Biochemist: The target is a SAV-6107-like HEPN domain-containing protein from Actinomycetes, and the binder is a nanobody, numbered sequentially along its chain.

Target: MIDPLVNDFRFDAVLAACKAARRDVLIGAHLALGLARHILVVGMVLRDQAKSTTHHRHGGTRYDAWAARLAAAPAPYDPAAIIAAIRYYTVALQDLLTEHGVQAHLDNGPLLTLLDAVDQHTLDATGHGIQGIK

Starting design: QVQLQESGGGLVQPGGSLRLSCAASGSIFDIWLMGWYRQAPGKQREQVATITSSGTTKYADSVKGRFTISRDNAKNTVYLQMNSLKPEDTAVYYCNANGYLFSGRRESSWGQGTQVTVSS

Predicted starting complex, target first:
Amino acid sequence: MIDPLVNDFRFDAVLAACKAARRDVLIGAHLALGLARHILVVGMVLRDQAKSTTHHRHGGTRYDAWAARLAAAPAPYDPAAIIAAIRYYTVALQDLLTEHGVQAHLDNGPLLTLLDAVDQHTLDATGHGIQGIK
Amino acid sequence: QVQLQESGGGLVQPGGSLRLSCAASGSIFDIWLMGWYRQAPGKQREQVATITSSGTTKYADSVKGRFTISRDNAKNTVYLQMNSLKPEDTAVYYCNANGYLFSGRRESSWGQGTQVTVSS
Repeated sequence: MIDPLVNDFRFDAVLAACKAARRDVLIGAHLALGLARHILVVGMVLRDQAKSTTHHRHGGTRYDAWAARLAAAPAPYDPAAIIAAIRYYTVALQDLLTEHGVQAHLDNGPLLTLLDAVDQHTLDATGHGIQGIK
Repeated sequence: QVQLQESGGGLVQPGGSLRLSCAASGSIFDIWLMGWYRQAPGKQREQVATITSSGTTKYADSVKGRFTISRDNAKNTVYLQMNSLKPEDTAVYYCNANGYLFSGRRESSWGQGTQVTVSS
């Protein structure tokens, strides 16, 4: 049940990173903001699987703190900020899954490799200023 | 802001070993690249080794096989194990970290440098 949702997140994260790399801010921002929604859906599924019937009338579940954590993400309205937001949401999803004992193949290695490559390209293009970097 | 604290430099004889450490701290949520650079007297600063958060490494040809870079992502700390040291490795070694502030802005920070001297 969780695996398709995590795959959807990773697919959109890859697309957002590609859009940021091509400086397509409109679509990149759209996809990056959507990652927060993906995490909320995962959180709702995890809450429902816990089958809590003692929900407090005024909220007060641990899942409310996750919504607040997503609000602290970088606002993704330029190429660098889009990458920053993708990194932030990837960590947040990982933590949510780990907290619930979900080992849903939490290998973010390919996504991180892509994100690092995009950032390395930007660093090289801005003239890092250090001799010998090739 | 990111603050870098370097340690581990010193005087060593040719063929010896040293281990440099650099810990990053401050208001940062992601450091995607850390590395070591060096500057010998009369020379330009050059890259020695870098490592990404995903574990991808790069080395200068002059240190390949003798130096090993590693990082502990949980501690935001990068290490440089320097073996088989030669007099030409004598330099000030600088730690560099590239990451993101919570504002979404890129941050590139440098340490103060630590002296490594390889001499008889």

How does the nanobody sit?

Structural biologist: Every structure and outcome here is computed rather than measured. The nanobody lies across a mostly helical surface. In CDR1, F29 rests against target R87 and Y88, D30 forms a salt bridge with that arginine, and W32 spans target R87, D116, D119, Q120 and L123. In CDR2, T52, S53 and S54 hydrogen-bond to target D116. CDR3 brings Y100 to target A84, R87 and D119, F102 to target Y88, and R106 to target A80 and T122. The framework meets target I130 and I133.

Biochemist: Take that as the template, which any better design replaces. What happens with S53T and G104N?

Structural biologist: Predicted affinity decreases. Binder S53 hydrogen-bonds to target D116, whereas threonine only brushes it and L112. In CDR3, N104 gains firmer contact with target P74, but framework Y37 leaves target I130. The lost hydrogen bond may be the cost, though the mutations aren't tested separately.

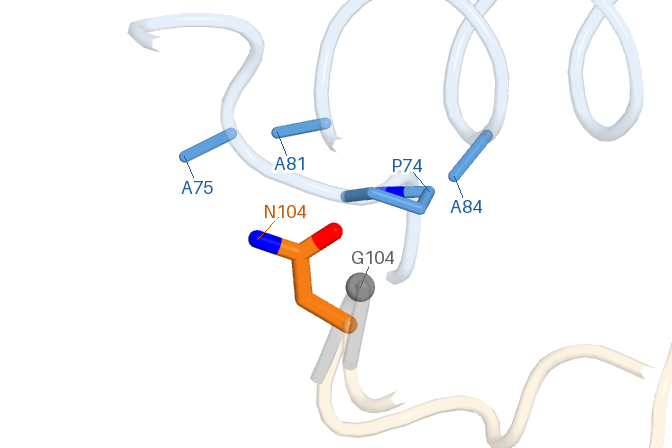
G104N near target P74 and A84, with the old side chain gray, the new one orange and target residues blue. Throughout, dashed lines are the polar contacts of just the one model drawn; some don't hold up in repeat predictions, and the text doesn't count them.

Biochemist: And W32Q, in CDR1?

Structural biologist: That design is expected to be a much weaker binder. The tryptophan bridges two target helices, from R87 across to D116, D119, Q120 and L123. With glutamine, the nanobody can't be placed reliably. A smaller polar side chain probably cannot replace the broad ring surface.

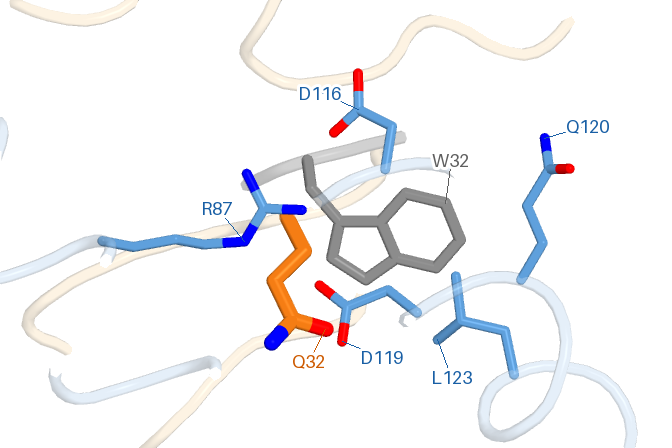
W32Q with target R87, D116, D119, Q120 and L123.

Biochemist: What about S54L with S103G?

Structural biologist: Predicted affinity rises, and this becomes the template. Binder S54 touches target L112 and hydrogen-bonds to D116. Leucine gives up those bonds, and binder T52 loses its own, but L54 lies against target G109, L112 and T113. Position 103 grazes target P74 either way. Covering a largely nonpolar patch may be worth more than exposed hydrogen bonds, although the glycine could contribute too.

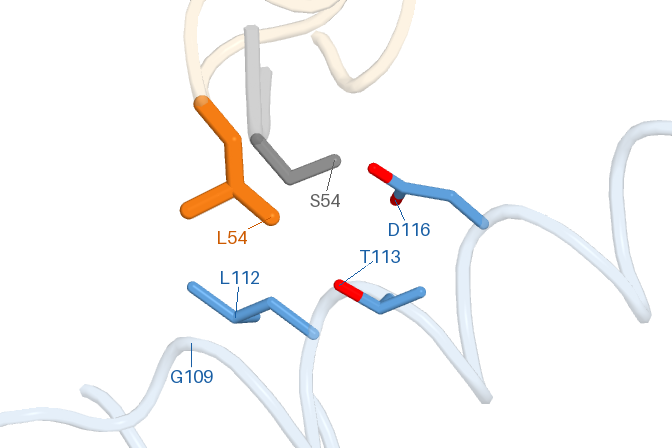
S54L with target G109, L112, T113 and D116.

Biochemist: How does R106S fare, in CDR3?

Structural biologist: It comes out far behind in the prediction. The arginine reaches target A80 and T122, and with serine the placement of the whole binder becomes uncertain. Its length may matter, or its positive charge near an acidic stretch of the target.

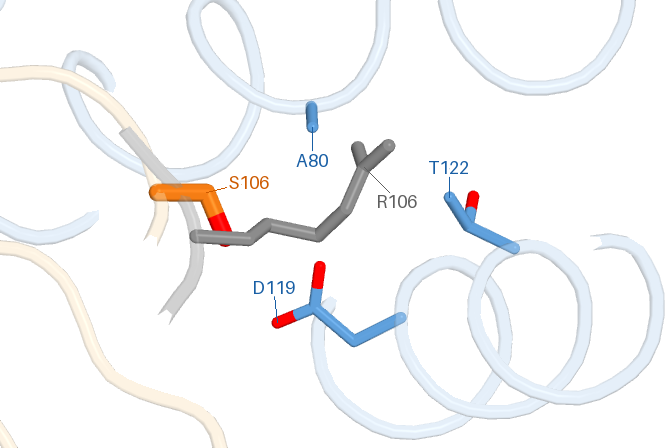
R106S with target A80, D119 and T122.

Biochemist: Suppose we combine F29S and L54Y.

Structural biologist: Predicted affinity falls sharply, and no dependable complex emerges. In the template, F29 covers target A84, R87 and Y88, while L54 sits on target G109, L112 and T113. Serine removes a ring at one site and tyrosine adds bulk at the other, so either could be responsible.

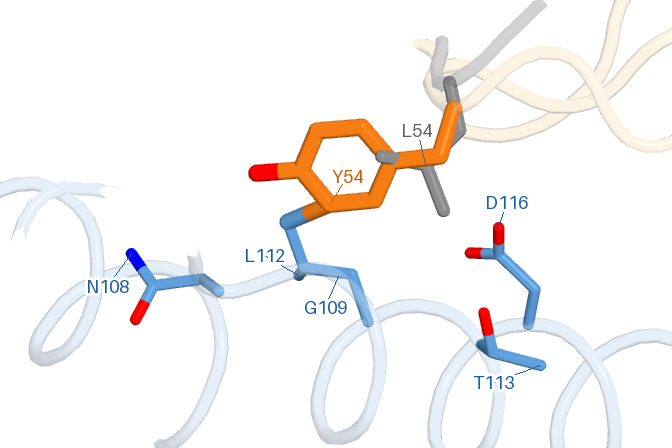
L54Y with target G109, L112, T113 and D116.

Biochemist: What do Y100I and F102L do?

Structural biologist: The pair is predicted to be strongly deleterious, leaving the binding geometry unresolved. Binder Y100 lies against target A84 and R87 and hydrogen-bonds to D119, a bond isoleucine cannot make. Binder F102 only skims target A72 and Y88 in this template, so I suspect the tyrosine is the greater loss.

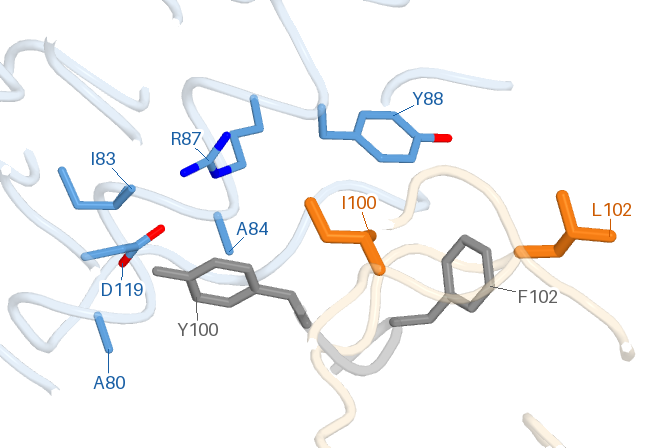
Y100I and F102L with target A84, R87, Y88 and D119.

Biochemist: And two added methyl groups, G103A and G104A?

Structural biologist: Predicted affinity drops steeply, with no trustworthy docking. Both binder glycines lightly touch target P74, and G104 also approaches target A80 and A84. Such faint contacts explain little. The loop may need a backbone shape or a close approach that glycine allows.

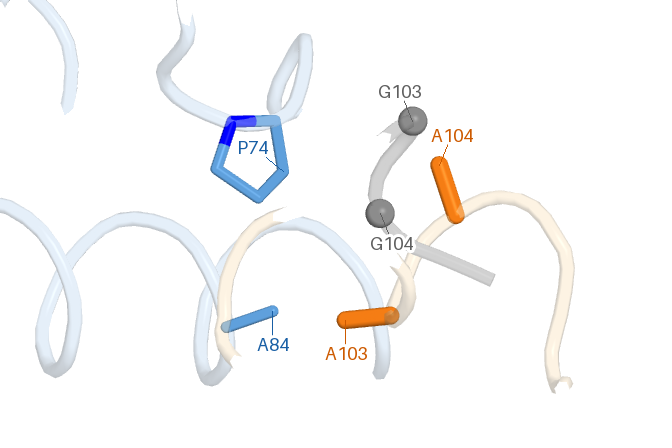
G103A and G104A with target P74 and A84.

Biochemist: How about Y100A with F102K?

Structural biologist: This is expected to be a far weaker binder, and its position on the target is unclear. Alanine removes the ring that meets target A84 and R87, along with the hydroxyl for D119. Lysine puts a charge where binder F102 skims target Y88. Both could hurt.

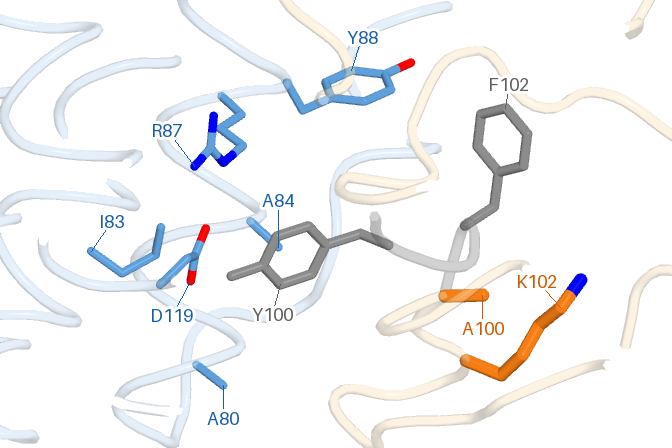
Y100A and F102K with target A84, R87, Y88 and D119.

Biochemist: What comes of F29D and F102V?

Structural biologist: They come out well behind in the prediction, without a reliable structure for the complex. Both binder rings near target Y88 disappear. One might expect aspartate to pair with target R87, but nothing here supports that, and the valine prevents judging it alone.

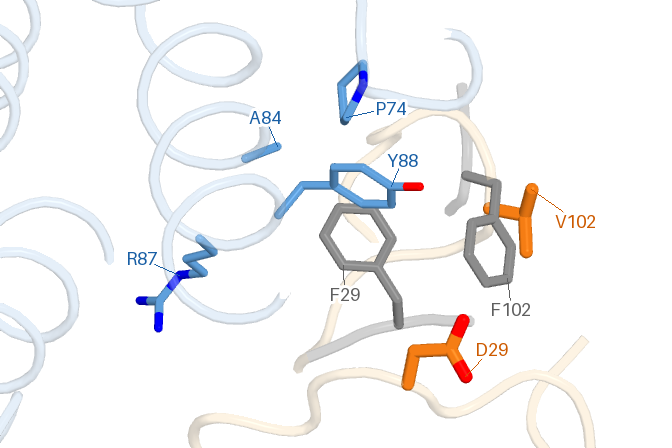
F29D and F102V with target A84, R87 and Y88.

Biochemist: And F29R on its own?

Structural biologist: Predicted affinity increases, so it becomes the template. The contacts don't explain why. Binder F29 covers target A84, R87 and Y88, while arginine holds no lasting contact with the target. Target R87 also loses its salt bridge with binder D30 and its packing with binder Y100. Apparently a ring at 29 is not essential.

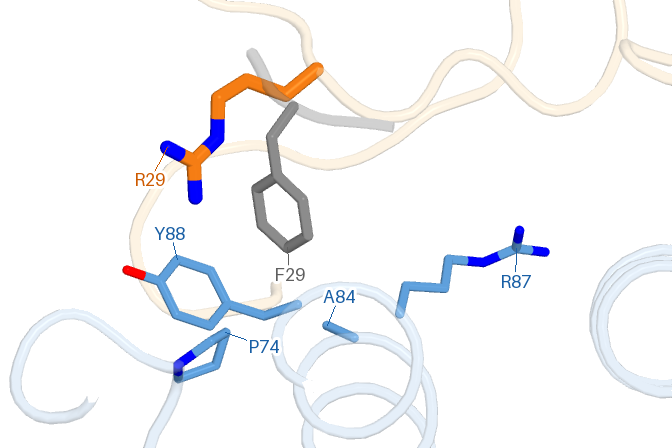
F29R with target A84, R87 and Y88.

Biochemist: From there, what about R29Y with G99A?

Structural biologist: That design comes out ahead in the prediction and is carried forward. Unlike the arginine, Y29 lies against target R87 and Y88 and hydrogen-bonds to the backbone of target A84. Binder D30 trades packing with target R87 for the salt bridge, Y100 returns to that arginine, and L54 regains target G109, though R106 leaves target T122. Tyrosine plausibly suits the site by offering both a ring and a donor. Position 99 stays clear of the target, but alanine might help by stiffening CDR3.

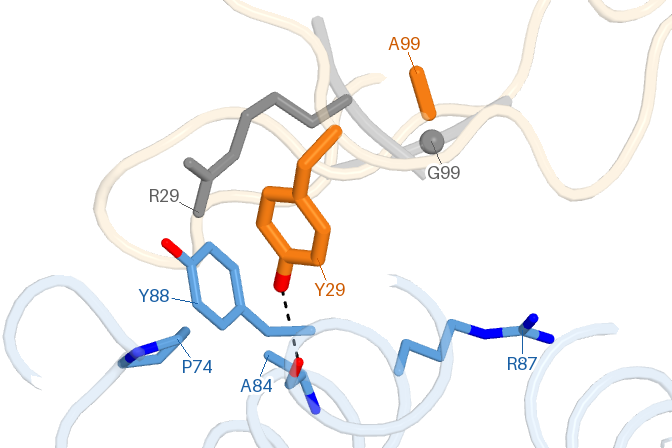
R29Y and G99A with target A84, R87 and Y88, the old binder laid onto the new pose.

Biochemist: What is the effect of G103V and G104A on this template?

Structural biologist: Predicted affinity decreases greatly, and the model finds no convincing arrangement. The binder glycines again make only glancing contact, with target P74 and, for G104, A84. G104A is shared with the earlier double alanine design, which points toward position 104 without isolating it.

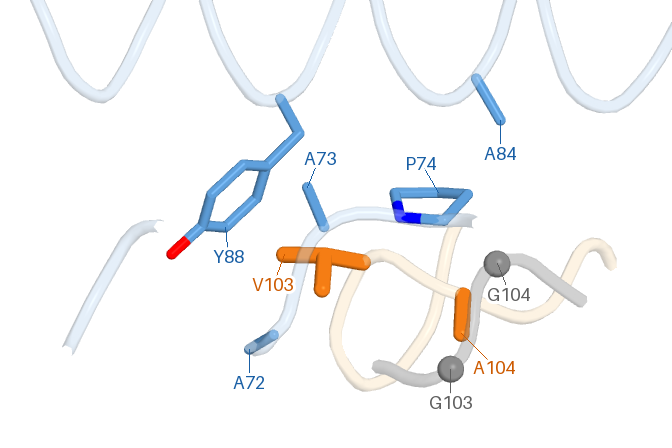
G103V and G104A with target P74, A84 and Y88.

Biochemist: And Y29F with D30V?

Structural biologist: Together they are predicted to be highly deleterious. Binder F29 keeps target R87 and Y88 and reaches V91, but has no hydroxyl for the A84 backbone. Binder D30 pairs with target R87 and touches V91, whereas valine merely grazes the arginine. Binder F102 also slips off target Y88. The added hydrophobicity seems a poor exchange for those polar interactions.

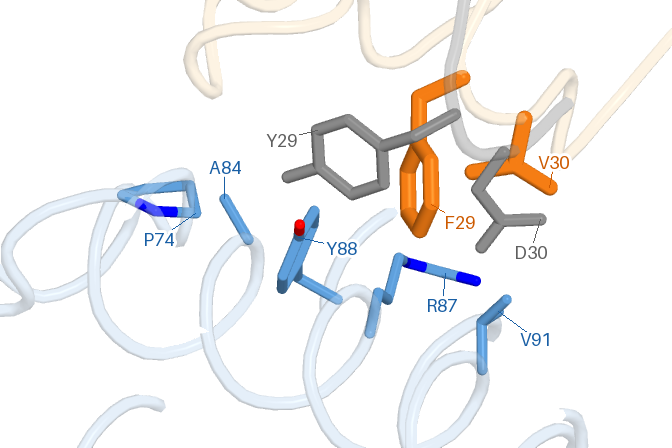
Y29F and D30V with target A84, R87, Y88 and V91.

Biochemist: How do Y100K and G104F compare?

Structural biologist: They finish far behind in the prediction, with no well-defined binding mode. Lysine could in principle pair with target D119, but it replaces the Y100 ring with a positive charge beside target R87. Phenylalanine may also crowd the spot where binder G104 passes target P74 and A84.

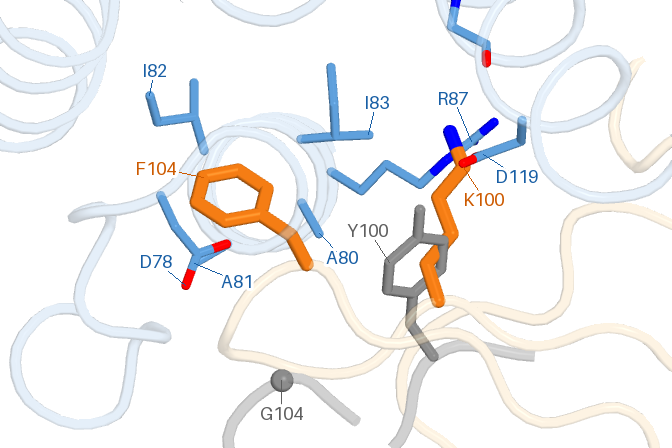
Y100K and G104F with target A80, R87 and D119, the variant laid onto the earlier design's pose.

Biochemist: What about Y100V and R106K?

Structural biologist: Predicted affinity falls a long way, and the nanobody's placement is doubtful. Lysine keeps the charge of binder R106, which now only brushes target A80 and D119. Valine loses the tyrosine's ring and its hydrogen bond to target D119. That looks like the larger disruption, though Y100 is never changed alone.

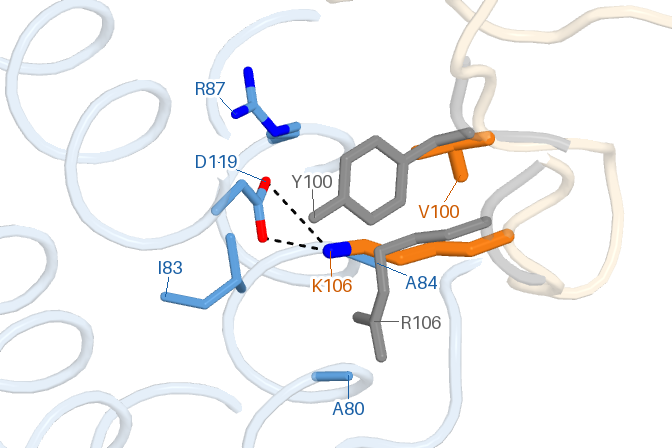
Y100V and R106K with target A80, A84, R87 and D119.

Biochemist: And two methionines, S53M and G103M?

Structural biologist: The result is expected to be a much weaker binder, with no credible fit to the target. Binder S53 just reaches target L112, and G103 just reaches target P74, so little contact is there to lose. Long side chains may be hard to accommodate at one or both sites.

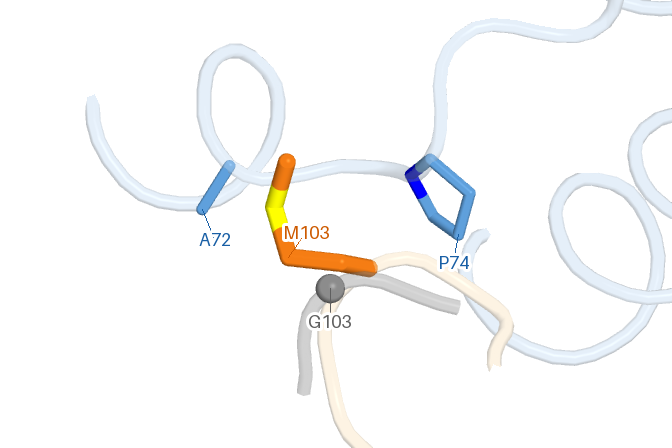
G103M with target A72 and P74, the variant laid onto the earlier design's pose.

Biochemist: What happens with F102Y and G103T?

Structural biologist: The combination is predicted to be neutral, so the template stays. Binder Y102 meets target Y88 as phenylalanine does. T103 loses the faint contact with target P74, while framework Y37 and W110 pick up target I130. So position 103 need not be glycine, at least beside Y102, which adds to the suspicion that G104 is the more sensitive one.

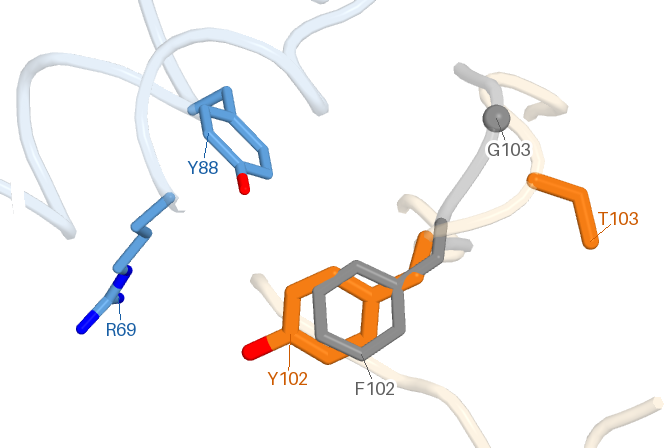
F102Y and G103T with target R69 and Y88.

Biochemist: And D30R with L33V?

Structural biologist: Predicted affinity decreases markedly, and the complex can't be modelled with confidence. Binder D30 forms the salt bridge to target R87 and touches V91, so arginine would probably turn attraction into repulsion. Binder L33 only skims target Q120 and L123, but shortening it could disturb CDR1 beside W32.

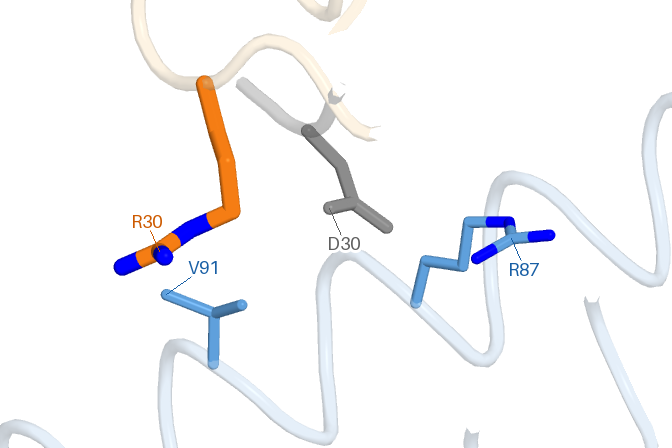
D30R with target R87 and V91.

Biochemist: Which design is best overall?

Structural biologist: The one carrying F29Y, S54L, G99A and S103G. It is expected to be a much stronger binder than the start, and its interface is predicted with confidence.

Final design: QVQLQESGGGLVQPGGSLRLSCAASGSIYDIWLMGWYRQAPGKQREQVATITSLGTTKYADSVKGRFTISRDNAKNTVYLQMNSLKPEDTAVYYCNANAYLFGGRRESSWGQGTQVTVSS

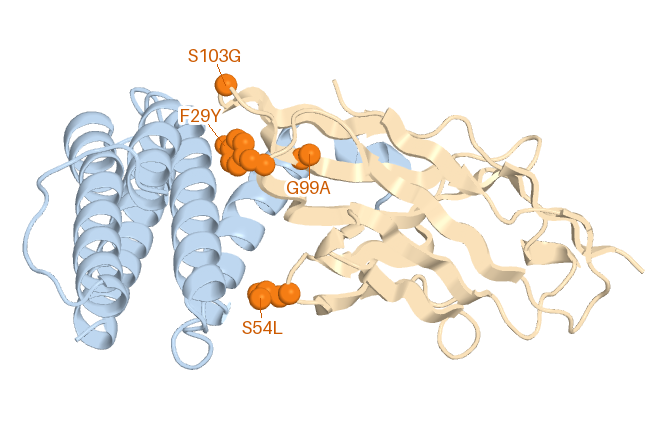
The whole final complex, target pale blue and binder pale orange, with side chains that differ from the start as orange spheres.

Biochemist: So what does this target want from a binder?

Structural biologist: The predictions favor aromatic side chains and a complementary charge around target R87. Binder W32 spans the helices, Y100 adds a hydrogen bond to target D119, Y29 adds one to the backbone of target A84, and D30 supplies the salt bridge. Around these, they favor leucine at 54 against target G109 and L112, and phenylalanine or tyrosine at 102 against target Y88. Binder N98 and W110 extend the interface to target L123 and H128.

The clearest things to avoid are W32Q and R106S, each very costly on its own in the predictions, even though R106 makes little contact in the final design. With less certainty, since the evidence comes from paired mutations, the predictions also favor keeping Y100, the negative charge at 30, serine at 53 and glycine at 104.